Scientist: The starting design is a 68-residue minibinder against the FAD assembly factor SdhE from Rhodobacterales.

The target sequence is: MHDEMRLRRLHMRAIRRGIKEMDLLLGHFAAARLSSLSPAELDGFETLLAENDHDIHAWATGAQAVPDAYAELMAQLLAHADGVKGSWV

The starting binder is: PSRAFIEEAIRILERFIREADESGLPNAKNTARLFLNFVKKRPSKVSPDLLRGMIKWFLYVRELHRAQ

Predicted structure:
């Protein structure tokens, strides 16, 4: 079970990135899925938000291999990236 | 999700991998591989809505590349 304050803080962290593509990717996922994540998934998302934006971008684009710890979360992020038009071509 | 649903999801994603490879789209290929690995590792988490998102993402990326 998630409290509203934690979800609000995580949403704010998702949309306050240093790279616009990361704002869109993480923010659209947070808007669509954050309230429905399991406790383990929410912990994983919080850990991902602590990662360097350039690393997340490299994983999302295939410039670097996705660490095993993030493989399933990254797949969910990319499947929900409907609003990130063309950023990942 | 049924076994038949998962098998069809795998076939679709394998086709996307081949199409991305043939089209020289390494980002799209990587995304399709990531989706395929997820479907194989966590089939119980693959809903019709999630599969639809994977398909929509790949088709959208393909459409943008063709327009560029």
């Amino acid at each position: 079970m998630h409290d509203e304050m934690r979800l609000r803080r995580l949403h704010m962290r998702a949309i306050r990135r240093g790279i616009k593509e990361m704002d869109l990717l993480l923010g659209h996922f947070a808007a669509a899925r954050l309230s429905s994540l399991s406790p383990a998934e929410l912990d994983g998302f919080e850990t991902l938000l602590a990662e360097n934006d350039h690393d997340i971008h490299a994983w999302a684009t295939g410039a670097q291999a996705v660490p095993d710890a993030y493989a399933e979360l990254m797949a969910q992020l990319l499947a929900h990236a409907d609003g990130v038009k063309g950023s990942w071509v | 999700p049924s076994r038949a649903f998962i098998e069809e999801a795998i076939r679709i994603l394998e086709r996307f991998i081949r199409e991305a490879d043939e089209s020289g789209l390494p980002n799209a290929k990587n995304t399709a591989r990531l989706f395929l690995n997820f479907v194989k590792k966590r089939p119980s988490k693959v809903s019709p809505d999630l599969l639809r998102g994977m398909i929509k993402w790949f088709l959208y990326v393909r459409e943008l590349h063709r327009a560029q």

How does it sit?

Colleague: All the structures and outcomes here are computed predictions, not measurements. On the binder's second helix, Thr31, Leu34, Phe35 and Phe38 cover a largely nonpolar target surface that includes Val66, Ala71, Ala75, Leu78 and Ala79, while binder Asn27 meets target Thr61 and Val89. From the third helix, Trp57 rests against target Leu78, Ala81 and Trp88, and binder Val61 and Leu64 reach target Val89. Binder Arg42, Lys45 and Lys56 form salt bridges with target Glu72, Glu41 and Asp82, respectively.

Scientist: What does Lys41 to Arg do, in the binder's second helix?

Colleague: It ranks better and becomes the current lead. The lysine only grazes target Glu72, whereas the arginine brushes both Asp68 and Glu72. Its broader charged group may suit this acidic pair, though such light contacts are a thin explanation.

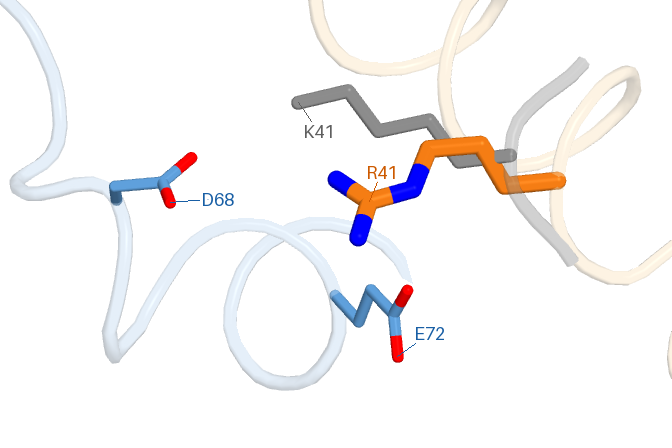
Binder Lys41 to Arg beside target Asp68 and Glu72, with the old side chain gray, the new one orange and target residues blue. The close-ups each come from a single predicted structure, whose polar contacts are dashed; the text counts only contacts that most of the models share.

Scientist: And Leu50 to Met, in the third helix?

Colleague: That mutant ranks far worse than the current lead. Leucine sits against target Ala79, and with methionine the binder cannot be placed reliably. A longer, more flexible chain may fit this small residue less snugly.

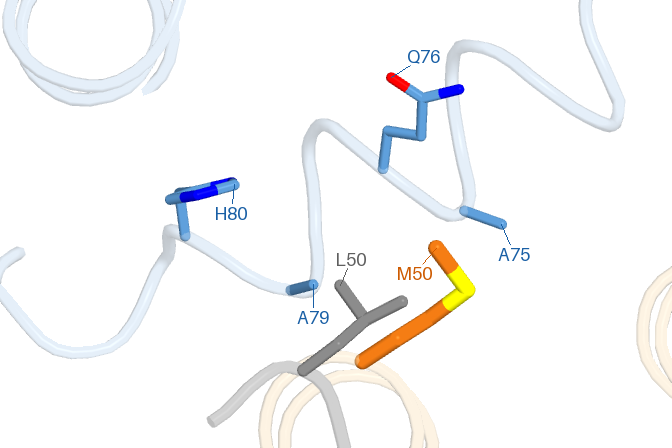
Binder Leu50 to Met, with target Ala75, Gln76, Ala79 and His80.

Scientist: What about Phe38 to Ala, in the second helix?

Colleague: It is expected to hurt badly. The ring lies across target Glu72, Ala75 and Gln76, while the mutant has no dependable binding arrangement. A methyl group is probably too small to cover that stretch of helix.

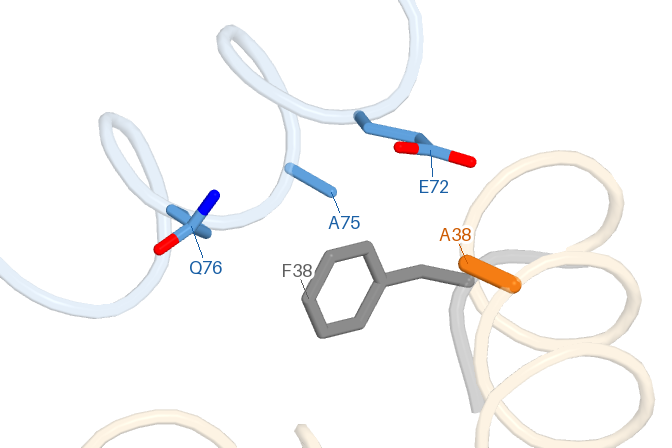
Binder Phe38 to Ala, with target Glu72, Ala75 and Gln76.

Scientist: A turn earlier, how does Leu34 to Arg fare?

Colleague: The predicted effect is strongly negative. Leucine nestles among target Val66, Ala71, Met74 and Ala75. Arginine instead forms a salt bridge with target Asp68 and a hydrogen bond to the Val66 backbone, with the binder docked differently. The new polar links apparently cannot repay the loss of nonpolar packing.

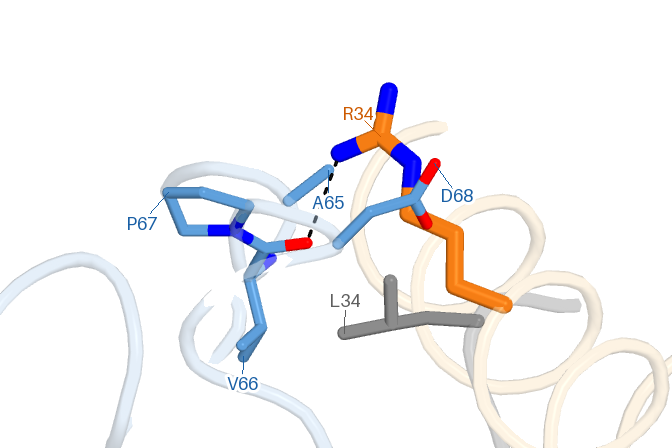
Binder Leu34 to Arg, with target Ala65, Val66, Pro67 and Asp68.

Scientist: What happens with Met54 to Lys, in the third helix?

Colleague: It is predicted to bind far worse. Methionine makes only glancing contact with target Ala79, yet with lysine the binder's placement becomes uncertain. Perhaps the charge lands somewhere too sheltered from water.

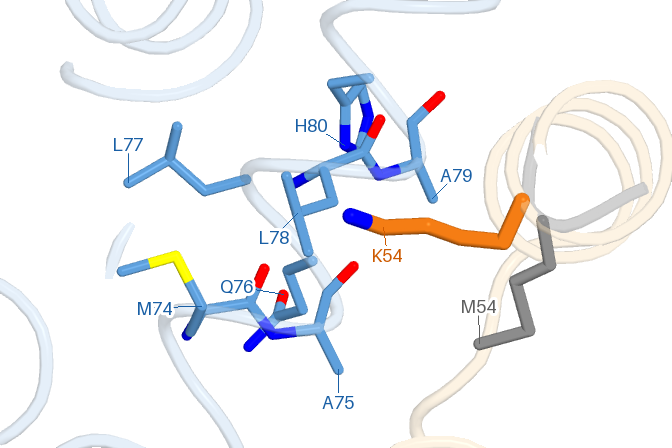
Binder Met54 to Lys, with the target stretch from Met74 to His80.

Scientist: And Leu50 to Phe?

Colleague: This substitution ranks far worse. Leucine's fit against target Ala79 gives way to a complex too uncertain to interpret. Both residues are hydrophobic, so shape seems to matter here.

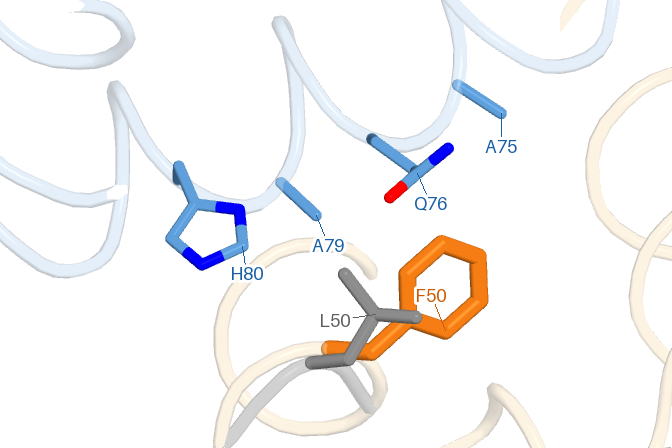
Binder Leu50 to Phe, with target Ala75, Gln76, Ala79 and His80.

Scientist: How about Phe35 to Met, in the second helix?

Colleague: That mutant is expected to be a much weaker binder. Phenylalanine covers target Ala75 and Leu78, and methionine yields no convincing docking. The broad, rigid ring may offer a surface that a slender chain cannot.

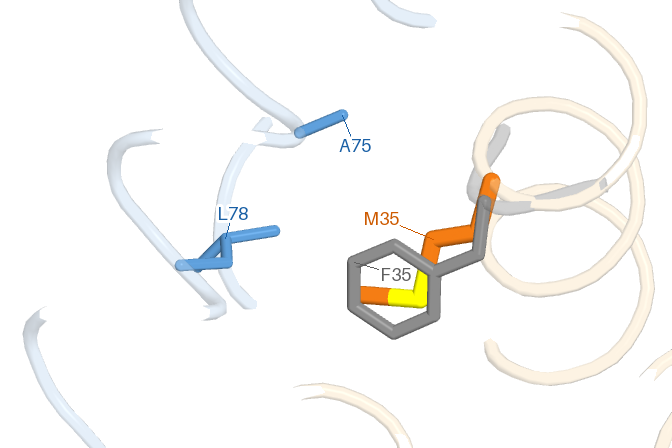
Binder Phe35 to Met, with target Ala75 and Leu78.

Scientist: What does Lys56 to Leu do, in the third helix?

Colleague: It has a large negative predicted effect. Lysine lightly touches target Asp82, while leucine finds no lasting partner. The binder shifts, and its Asn27 gains a hydrogen bond to the target Ala63 backbone. Positive charge near that aspartate may help position the helix.

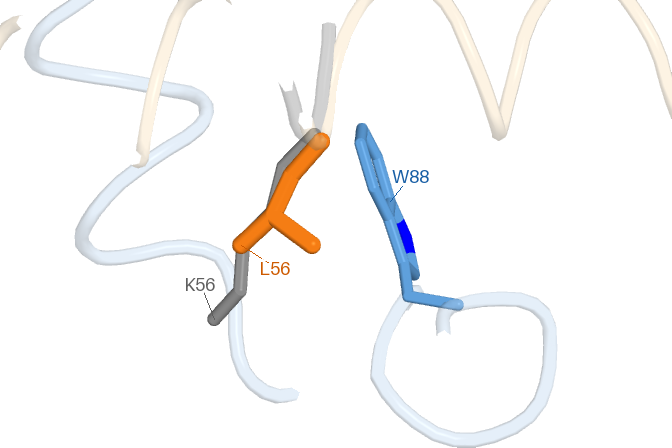
Binder Lys56 to Leu, with target Trp88.

Scientist: Further along that helix, what about Tyr60 to Glu?

Colleague: It is expected to help, and joins Arg41 in the current lead. Tyrosine has no consistent target contact, but glutamate forms a salt bridge with target Lys85. Binder Leu64 also meets that lysine, and binder Lys45 pairs with target Glu72. The gain plausibly comes from giving an idle position a complementary charge.

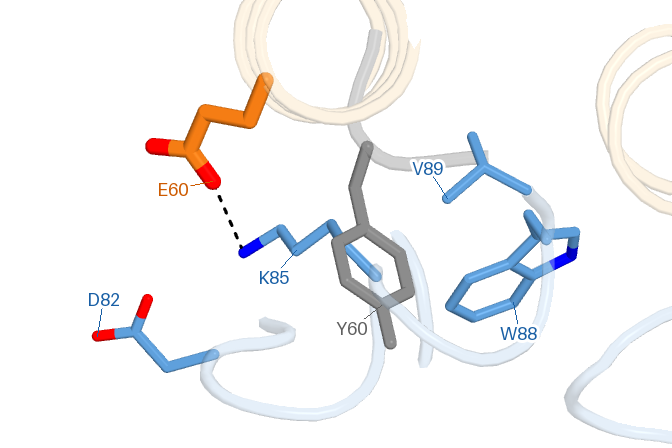
Binder Tyr60 to Glu, with target Asp82, Lys85, Trp88 and Val89.

Scientist: And Leu25 to Val, in the binder loop before the second helix?

Colleague: It ranks about the same, so the current lead keeps leucine. The shorter valine loses contact with target Val89, and binder Lys45 lets go of target Glu72. Neither contact appears essential.

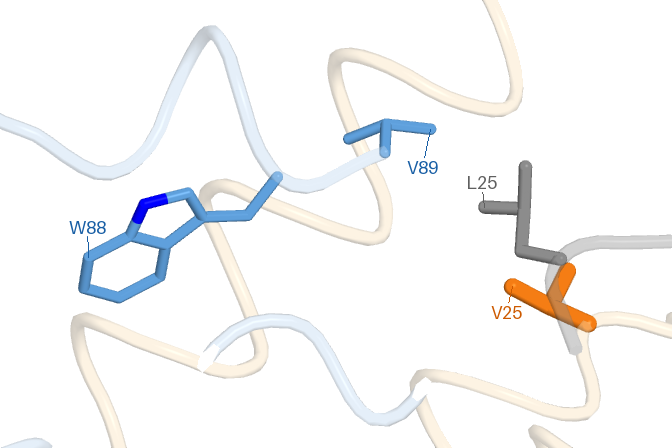
Binder Leu25 to Val, with target Trp88 and Val89.

Scientist: How does Leu50 to Trp fare?

Colleague: It is predicted to bind much worse. Tryptophan keeps the contact with target Ala79 and adds a hydrogen bond to the Ala75 backbone. However, the binder moves: its Asn27 leaves target Thr61 and Gly62, and its Asn30 loses a hydrogen bond to the Gly62 backbone. Accommodating the big ring seems to cost contacts elsewhere.

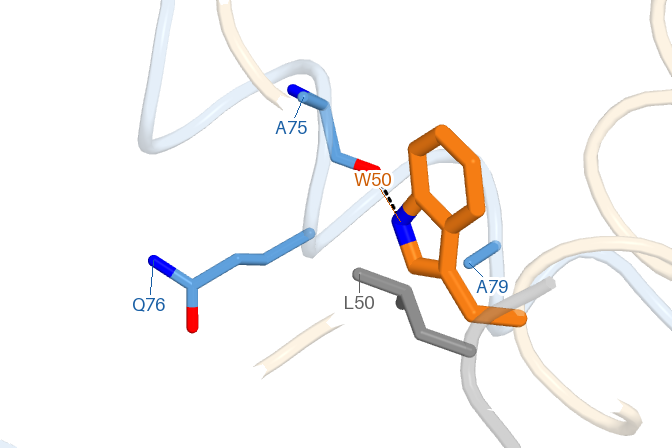
Binder Leu50 to Trp, with target Ala75, Gln76 and Ala79.

Scientist: What about Phe35 to Leu?

Colleague: It ranks far worse. Without the ring against target Ala75 and Leu78, no trustworthy complex emerges. As with methionine, a nonpolar side chain alone seems insufficient.

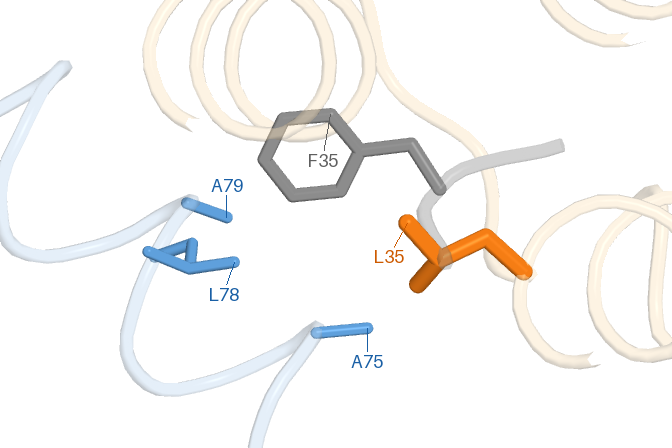
Binder Phe35 to Leu, with target Ala75, Leu78 and Ala79.

Scientist: And Asn27 to Pro, near the start of the second helix?

Colleague: The predicted effect is positive, and the current lead takes it on. Asparagine touches target Thr61, Gly62, Ala63 and Trp88 and hydrogen-bonds to the Ser87 backbone; proline keeps only Gly62 and Ala63. The binder shifts, so that its Arg41 forms a salt bridge with target Glu72 and its Trp57 meets target Ala60, hydrogen-bonding to the backbone. Binder Leu25 and Lys45 release target Val89 and Glu72, respectively. Proline often suits the start of a helix, and its rigidity may favor this new seating.

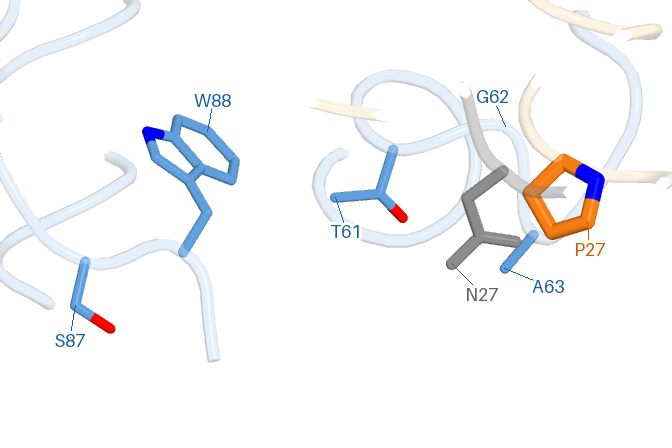
Binder Asn27 to Pro, with target Thr61, Gly62, Ala63, Ser87 and Trp88.

Scientist: What does His65 to Thr do, late in the third helix?

Colleague: That substitution is expected to hurt. Histidine hydrogen-bonds to the backbone of target Thr61, which threonine is probably too short to reach. Binder Leu64 also loses that target residue, and binder Pro27 loses target Ala63.

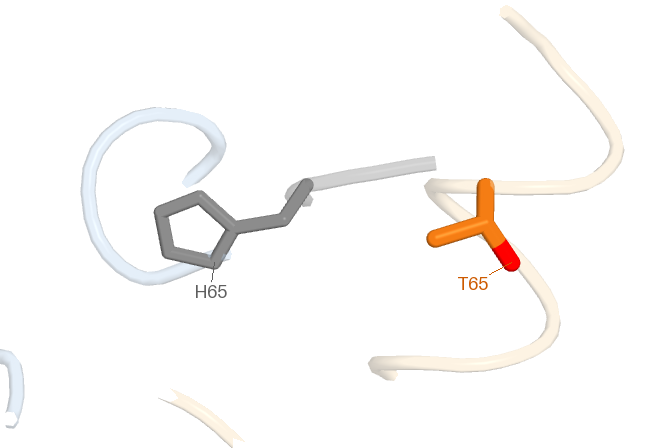
A close-up of binder His65 to Thr.

Scientist: How about Thr31 to Ile, in the second helix?

Colleague: It is expected to be a far weaker binder. Threonine skims target Thr61 and Gly62, whereas isoleucine leans on target Leu78 and the binder shifts. Binder Pro27 and Asn30 lose their packing against target Ala63 and Gly62, and binder Arg41 loses its salt bridge. The larger, greasier side chain may draw the helix out of position.

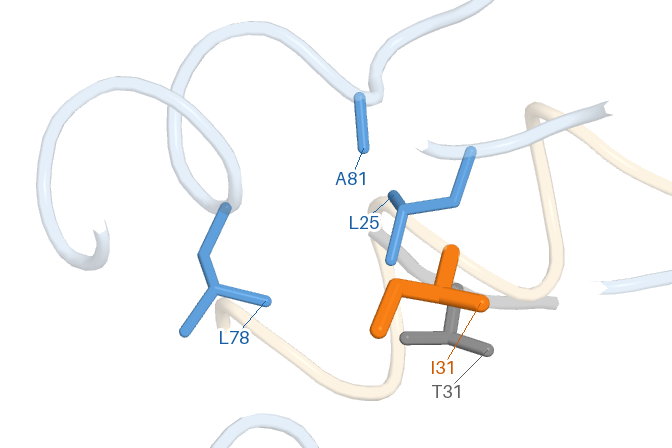
Binder Thr31 to Ile, with target Leu25, Leu78 and Ala81.

Scientist: And Phe16 to Ile, in the first helix?

Colleague: This mutant ranks far worse. Neither residue holds any regular contact with the target, yet binder Trp57 loses target Ala60 and Leu78, and binder Glu60 comes near the like-charged target Asp82. The phenylalanine may support the binder's own fold, though the contacts do not establish that.

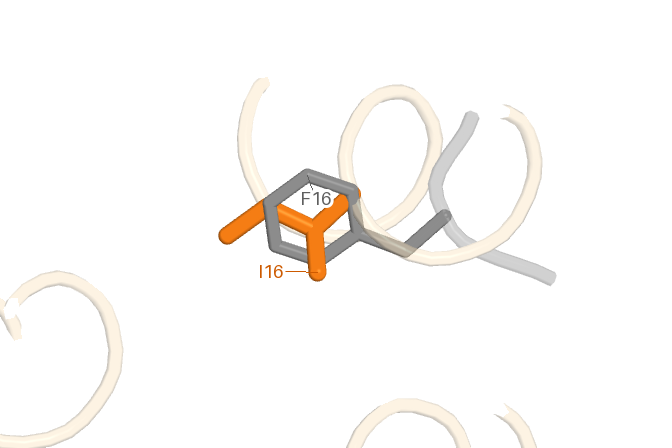
A close-up of binder Phe16 to Ile.

Scientist: Which design is best overall?

Colleague: The one combining Lys41 to Arg, Tyr60 to Glu and Asn27 to Pro. It ranks far better than the start, and its interface is predicted with confidence.

Its sequence is: PSRAFIEEAIRILERFIREADESGLPPAKNTARLFLNFVKRRPSKVSPDLLRGMIKWFLEVRELHRAQ

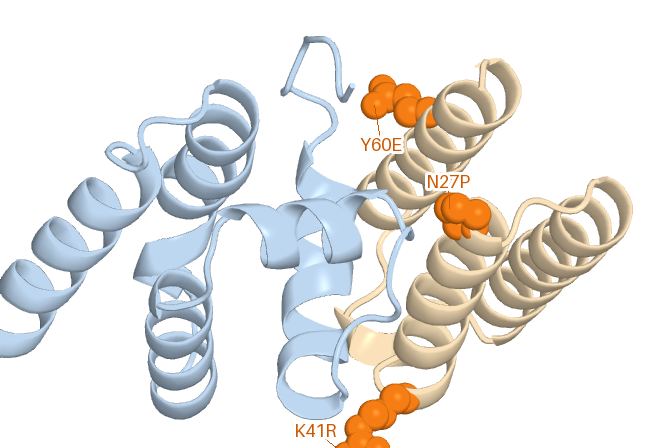
The whole final complex, with the target pale blue, the binder pale orange and side chains that differ from the start as orange spheres.

Scientist: So what does this target want from a binder?

Colleague: The predictions favor closely fitted nonpolar side chains along the target helix from Ala71 to Ala81. On the binder, that means leucines at 34 and 50 and phenylalanines at 35 and 38. Binder Trp57 also spans target Ala60, Leu78, Ala81 and Trp88, although no mutant tests it.

Around that core, they favor complementary charges: binder Arg41 and Arg42 by target Glu72, binder Lys45 by target Glu41, and binder Lys56 by target Asp82. Glutamate is preferred to tyrosine at binder position 60, though its salt bridge does not persist in the final model. Against target Thr61 to Ala63, they favor proline at binder position 27, the small threonine at 31, and hydrogen bonds to the backbone from binder Asn30 and His65.

They argue against positive charge at binder positions 34 and 54, replacing the rings at 16, 35 and 38, methionine or aromatic residues at 50, and making 31 or 56 more hydrophobic. A new contact is best judged together with whatever the rest of the interface gives up for it.